The target is a bacterial OB-fold domain-containing protein from Streptomyces sp. WM4235.

Target sequence: MTACHHFPHLGGTSTVADAKTKATDGTPVTLTGYVIQEVGPGQYKFQDVTGTITVEISREDLPPTEFNEKTKLKIRGDVDKSDTHIRVSVDIVEITA

Starting minibinder: MSLMRAIHMSTIYYNAMMNRKRGLPVGFDDEDIREAARFVAENGLTLDEAKRYYDEMARREAA

Predicted complex (target, then binder):
Amino acid sequence: MTACHHFPHLGGTSTVADAKTKATDGTPVTLTGYVIQEVGPGQYKFQDVTGTITVEISREDLPPTEFNEKTKLKIRGDVDKSDTHIRVSVDIVEITA
Amino acid sequence: MSLMRAIHMSTIYYNAMMNRKRGLPVGFDDEDIREAARFVAENGLTLDEAKRYYDEMARREAA
Repeated sequence: MTACHHFPHLGGTSTVADAKTKATDGTPVTLTGYVIQEVGPGQYKFQDVTGTITVEISREDLPPTEFNEKTKLKIRGDVDKSDTHIRVSVDIVEITA
Repeated sequence: MSLMRAIHMSTIYYNAMMNRKRGLPVGFDDEDIREAARFVAENGLTLDEAKRYYDEMARREAA
């Protein structure tokens, strides 16, 4: 029983560009930026200074507080490159200011 | 012209222009770059003005 006591910084604070160009499929990432457009049910275009990427956020994972294009978000999820269109399957969303 | 839209579109435009000049990968899709370029043209923004919005986004992101 080897419980990792140390919280790994897997995908620590990363950039969208790094997620698109450096991460392998299934790699956990943490991104900080803004949702600039809803592009489908549970699908958003997410932007930081380095790039844009589609993120998928299930209804149950959405924050209870409304957010918009002005709301800085910190998101954590896994990079999904199984398709030609790279996305992040988000499991944690935090409003950071 | 909305401030946040100016910030977002100018960031895409400025980053794409600078990375292209440097031969570096751009993290924005071509569709997004085209939309940003259209926004910049429609609003008469210079590259220097776009850089100021880019700097603002970088500051907000880091804060």

All structures and effects described here are computed predictions, and none has been confirmed by experiment.

Problem: What does G27F+F28D do in the binder loop after helix 1?

Solution: Computed binding drops sharply. In the starting design, G27 makes backbone hydrogen bonds to target K20 and T52, while F28 rests against target Q47, T50, G51 and T52. The variant has no reliable placement. Trading that ring for a charge may be costly, though either substitution could be responsible.

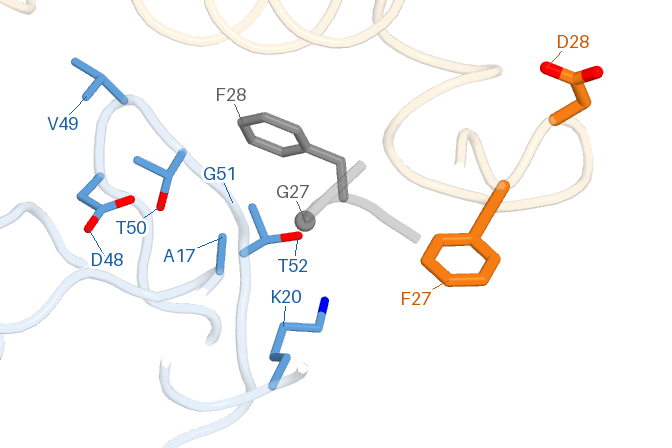
G27F+F28D overlaid on the earlier pose near target K20 and T52, with old side chains gray, new ones orange and target residues blue. Only one of the repeated predictions is pictured each time, with dashes for its possible hydrogen bonds; only those that persist from model to model count as bonds in the text.

Problem: How does the binder respond to D32S+E61Y, in helices 2 and 3?

Solution: The pair is predicted to destabilize the complex severely. D32 forms a salt bridge with target K45, and E61 touches target T32, D48 and V49. Serine cannot keep that salt bridge, a plausible cost, but the new arrangement is too uncertain to inspect.

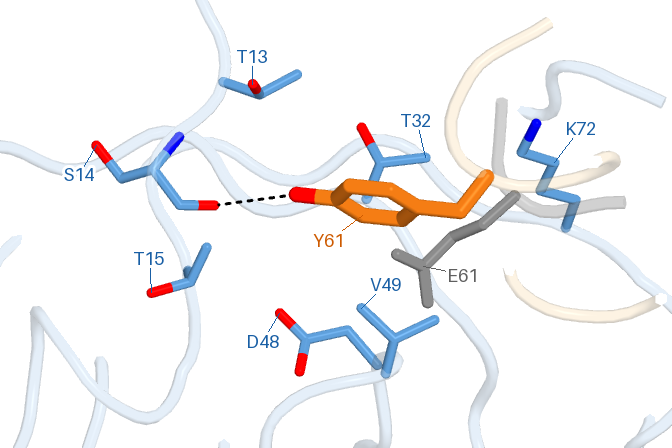
E61Y beside target T32, D48, V49 and K72.

Problem: What happens with T11Q+G27L, in helix 1 and the loop?

Solution: Predicted binding is much weaker, so the starting design remains the current lead. Binder T11 leans on target V49, a hydrophobic neighbor that may suit glutamine's amide poorly. With no dependable structure, the role of L27 is unclear.

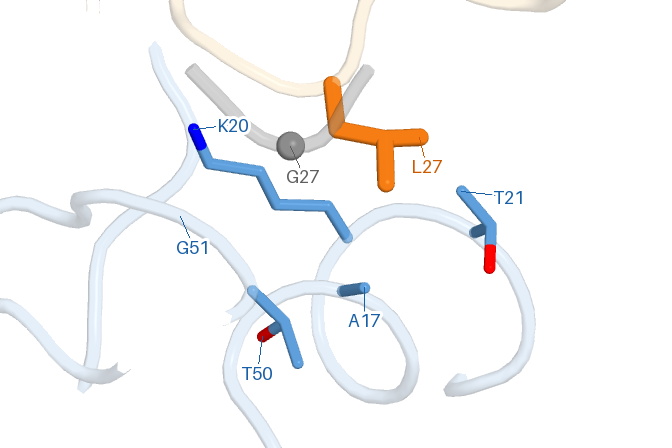
G27L near target A17, K20 and T21.

Problem: And if the same positions receive T11M+G27Y?

Solution: Computed binding is essentially unchanged, and neither substitution is kept. M11 reaches target Q47 as well as V49. Y27 retains the backbone hydrogen bonds and adds packing against target A17 and T21, so glycine is not essential here. Losses elsewhere may offset these gains, as binder H8 and F28 stop packing against target Q47.

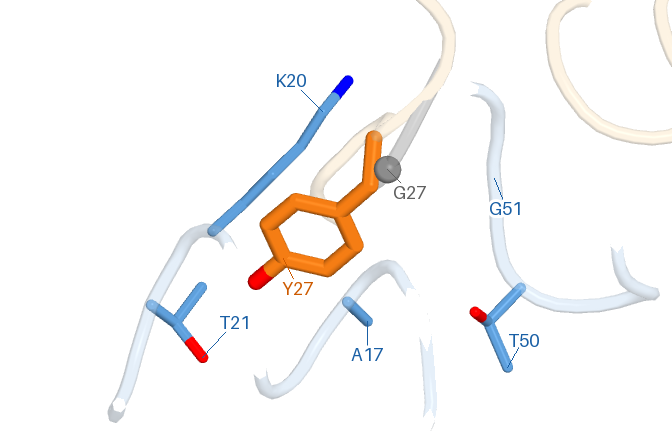
G27Y near target A17, K20 and T21.

Problem: What follows from F28L+M57E, in the loop and helix 3?

Solution: This design is predicted to impair binding heavily, and it finds no clear binding mode. M57 ordinarily lies across target Y34, Q47, D48 and V49. Glutamate there might be repelled by target D48, while leucine at binder position 28 offers less surface than phenylalanine.

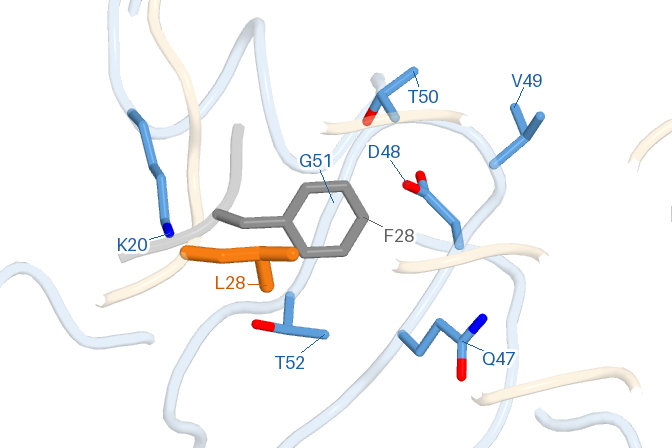
F28L beside the target stretch from Q47 to T52.

Problem: How does H8L+A50L, in helices 1 and 3, fare?

Solution: Computed binding falls steeply. H8 sits against target Y34, I36 and Q47, whereas A50 has no lasting contact with the target. The variant cannot be placed reliably, so contacts do not reveal which substitution matters.

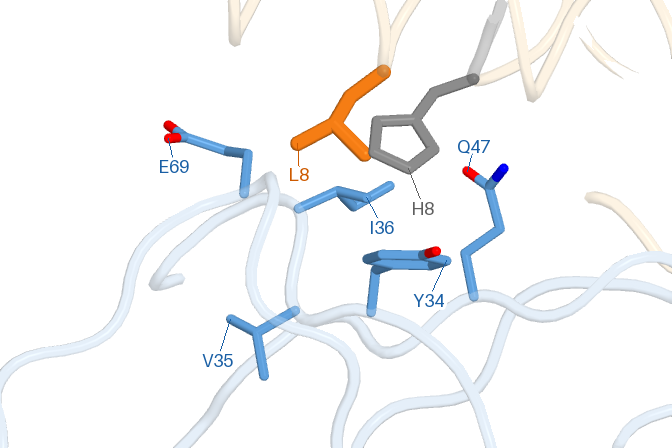
H8L among target Y34, I36, Q47 and E69.

Problem: What is the effect of H8T+M57V?

Solution: A large destabilization is predicted, with no trustworthy bound structure. Both original residues touch target Y34 and Q47. Threonine and valine are shorter and branch close to the backbone, so they may fall short of this surface and also suit their helices less well.

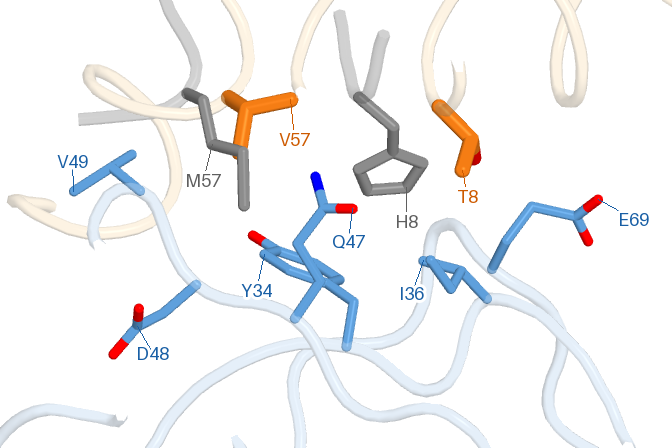
H8T+M57V with target Y34, I36, Q47 and V49.

Problem: Where does T11Y+M57T take the design?

Solution: Computed binding goes far down. Binder T11 and M57 both contact target V49, and enlarging one while shortening the other could spoil their shared fit. That remains an inference, since the variant's position is unresolved.

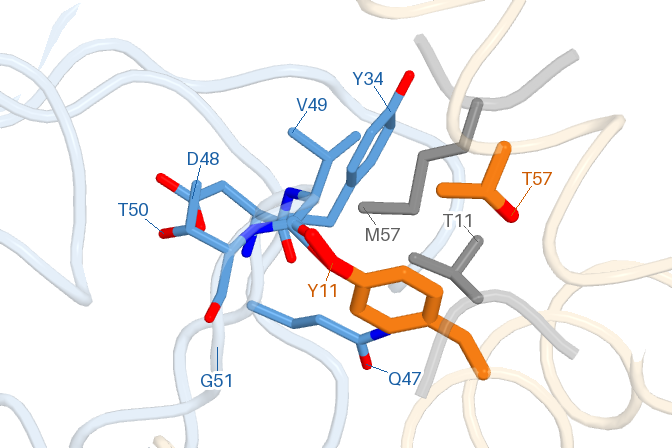
T11Y+M57T around target Y34, Q47 and V49.

Problem: What comes of the loop substitutions S2Q+D29I?

Solution: They are predicted to impair binding greatly. S2 makes no persistent target contact, but D29 forms a salt bridge with target K20. Isoleucine removes that charge and might alter the loop's shape, although no reliable model of the complex shows this.

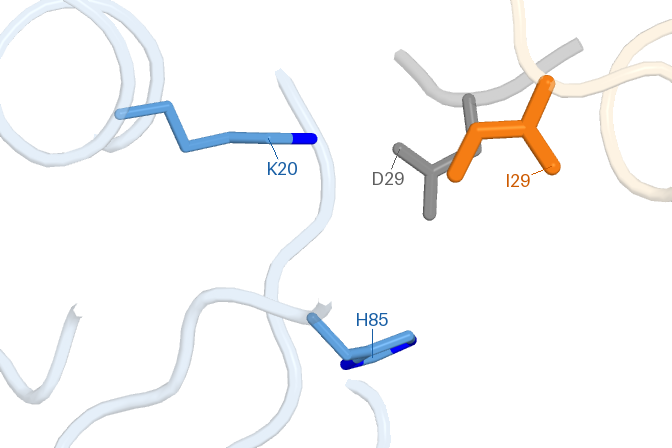
D29I overlaid on the earlier pose near target K20 and H85.

Problem: What about D32A+A58R, in helices 2 and 3?

Solution: The complex is predicted to be far less stable, and its geometry becomes uncertain. Alanine can form neither D32's salt bridge to target K45 nor its hydrogen bond to target T52. A58 only grazes target V49, and a long, charged arginine may fit poorly there.

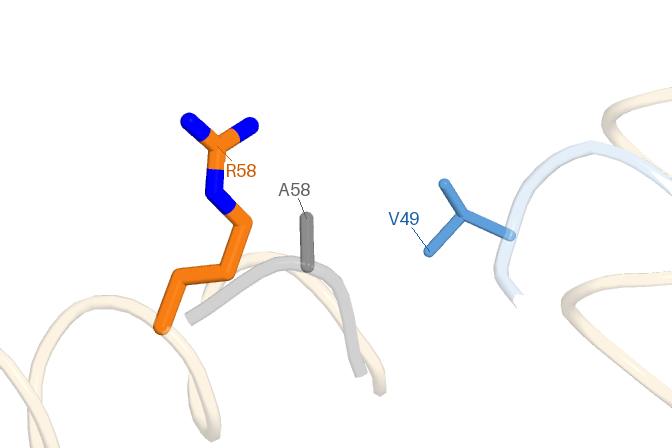
A58R overlaid on the earlier pose beside target V49.

Problem: How does H8L+L47A, in helices 1 and 3, compare?

Solution: Computed binding rises sharply, and this design becomes the current lead. L8 keeps histidine's packing against target Y34, I36 and Q47 and the backbone hydrogen bond to Q47, but loses the hydrogen bond to the target E69 backbone. Leucine plausibly suits this largely hydrophobic patch.

Binder position 47 has no sustained target contact before or after, so any contribution is probably indirect. H8L also appeared with A50L, and the opposite outcomes suggest that residues outside the interface matter considerably.

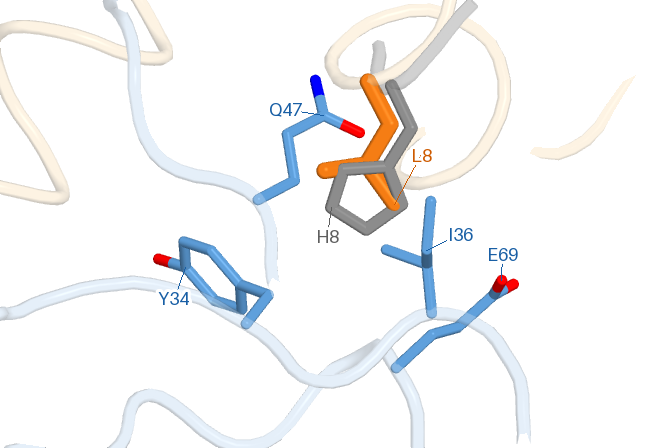
H8L among target Y34, I36, Q47 and E69.

Problem: What does L8H+I33V do to the current lead?

Solution: It is predicted to impair binding. The returning histidine makes the same contacts as leucine without recovering its bond to target E69. This fits a preference for leucine, but I33V in helix 2 could contribute despite having no regular target contact.

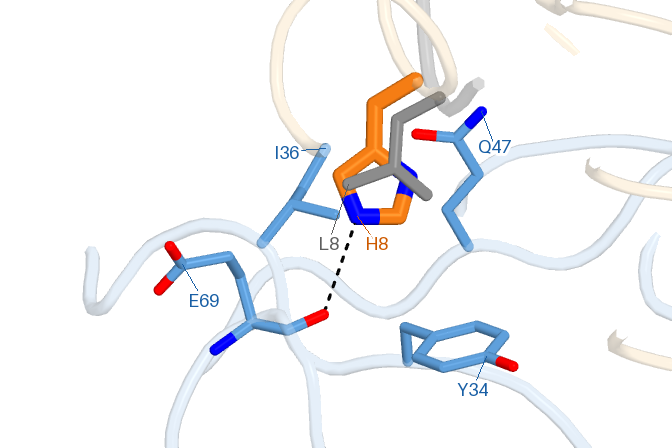
L8H among target Y34, I36, Q47 and E69.

Problem: How does L8R+R60M, in helices 1 and 3, play out?

Solution: Computed binding declines a great deal. R8 still touches target I36 and Q47 but loses target Y34 and the backbone hydrogen bond, and binder M4 loses target E69. M60 keeps its backbone bond to target K72 and gains contact with target Y34. A charge on the hydrophobic patch seems the likelier cause.

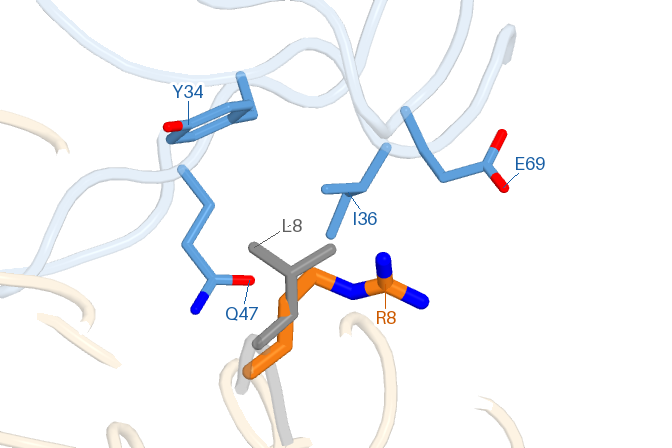
L8R with target Y34, I36, Q47 and E69.

Problem: What changes with I12V+E61Y, in the same helices?

Solution: The prediction is a much less stable complex. The shorter V12 now only brushes target Q47, and binder M57 also loses its packing there. Y61 still lies against target T32, D48 and V49 but lacks glutamate's hydrogen bond to the V49 backbone. Either substitution could account for the drop.

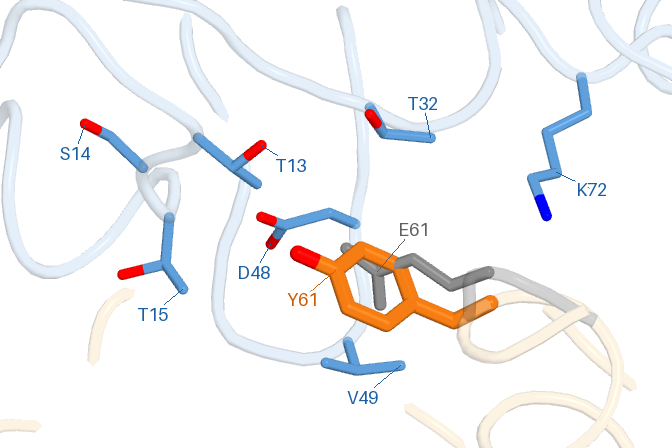
E61Y beside target T32, D48, V49 and K72.

Problem: What results from M57I+R60M, both in helix 3?

Solution: Modelled binding is greatly impaired, with no settled placement. Isoleucine is hydrophobic but may lack methionine's reach across target Y34 and Q47 to V49. R60M also featured in an earlier large loss, so the cause is ambiguous.

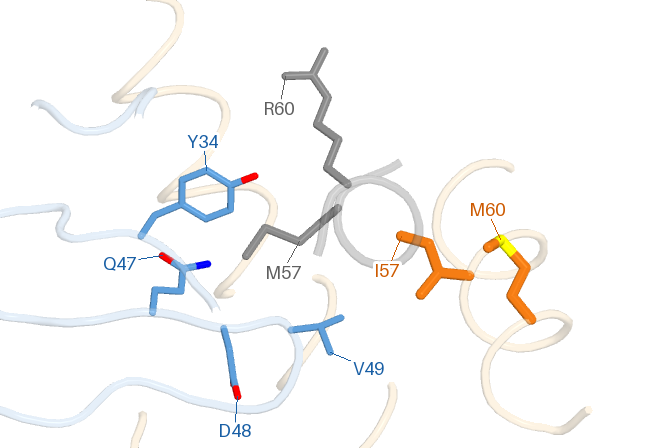
M57I+R60M overlaid on the earlier pose near target Y34, Q47, D48 and V49.

Problem: What does D32E+E61L bring?

Solution: It is predicted to improve binding, and both substitutions join the current lead. E32 preserves the salt bridge to target K45 and the hydrogen bond to target T52, and its longer side chain now packs against T52 too.

L61 gives up hydrogen bonds to target V49 and K72 and nestles against target T32, G33, Y34, D48 and K72. It also removes a negative charge beside target D48, which probably relieves repulsion. Elsewhere, binder F28 gains target V49, and binder D29 loses its salt bridge to target K20. Neither substitution can be credited alone.

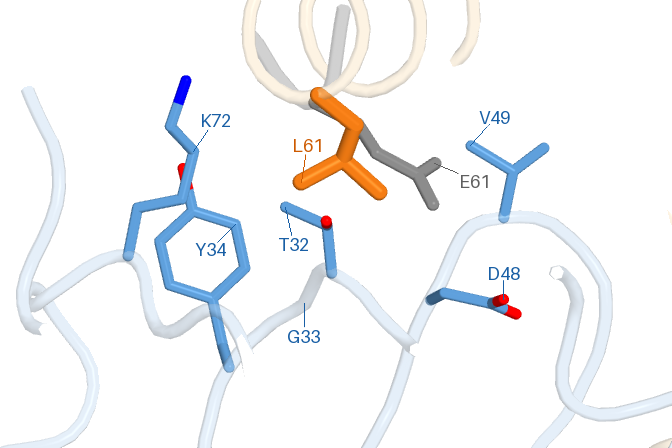
E61L among target T32, G33, Y34, D48 and K72.

Problem: How does the current lead take G27L+R60K?

Solution: Computed binding plunges, leaving no clear bound arrangement. G27 bonds to target K20 and T52, and R60 to target K72, all through backbone atoms that the replacements also have. These contacts alone do not explain the result.

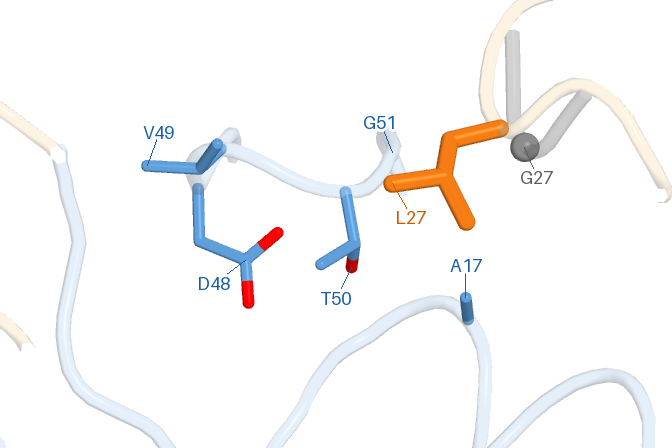
G27L overlaid on the earlier pose near target A17, T50 and G51.

Problem: What if F28L+L61F swaps a ring and a leucine?

Solution: The swap is predicted to destabilize the complex strongly. Leucine may cover less of the target surface around V49 to T52 than binder F28 does, and phenylalanine may crowd the site by target G33 and Y34. The structure is too uncertain to distinguish these ideas.

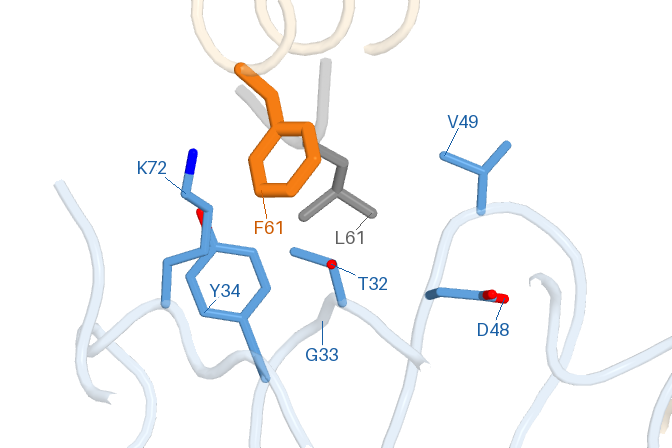
L61F overlaid on the earlier pose near target T32, G33, Y34 and K72.

Problem: What happens with E32Q+R60F?

Solution: Computed binding goes down steeply, and the current lead stands. Glutamine has roughly glutamate's shape but lacks the charge that pairs with target K45. R60F replaces the residue whose backbone bonds to target K72, and without a dependable pose neither explanation can be excluded.

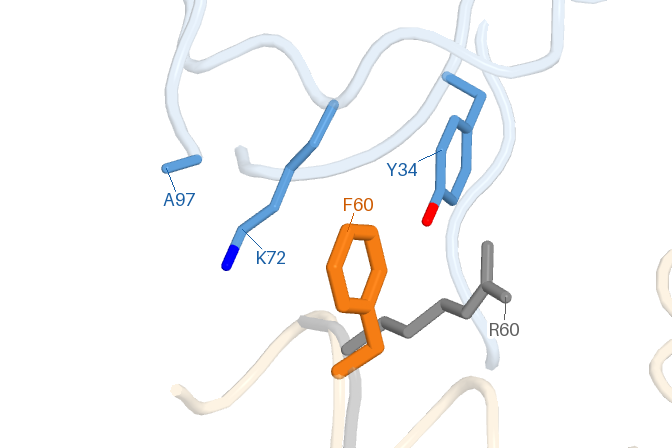
R60F near target Y34, K72 and A97.

The best design overall carries H8L+D32E+L47A+E61L. It is predicted to bind far better than the starting design, through a well-defined interface.

Final sequence: MSLMRAILMSTIYYNAMMNRKRGLPVGFDDEEIREAARFVAENGLTADEAKRYYDEMARRLAA

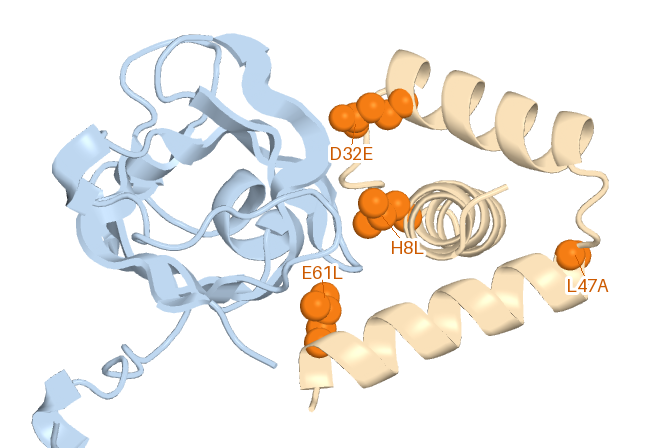
The final complex, with the target pale blue, the binder pale orange and side chains that differ from the start as orange spheres.

The predictions favor a binder that covers target Y34, I36 and the stretch from Q47 to T52 with well-fitted hydrophobic side chains. On the binder, that means leucine at 8, phenylalanine at 28, methionine at 57 and leucine at 61, supported by M4, T11, I12 and Y54. They also favor an acidic residue at binder position 32 to meet target K45, along with hydrogen bonds from binder N15 and the backbones of G27 and R60. Alanine at 47 accompanies the largest gain from outside the interface.

Because substitutions come in pairs, these preferences are inferences. The predictions argue against a charge at binder position 8 or 57, a neutral residue at 32, smaller side chains at 12 or 28, branching near the backbone at 57, and aromatic rings at 61.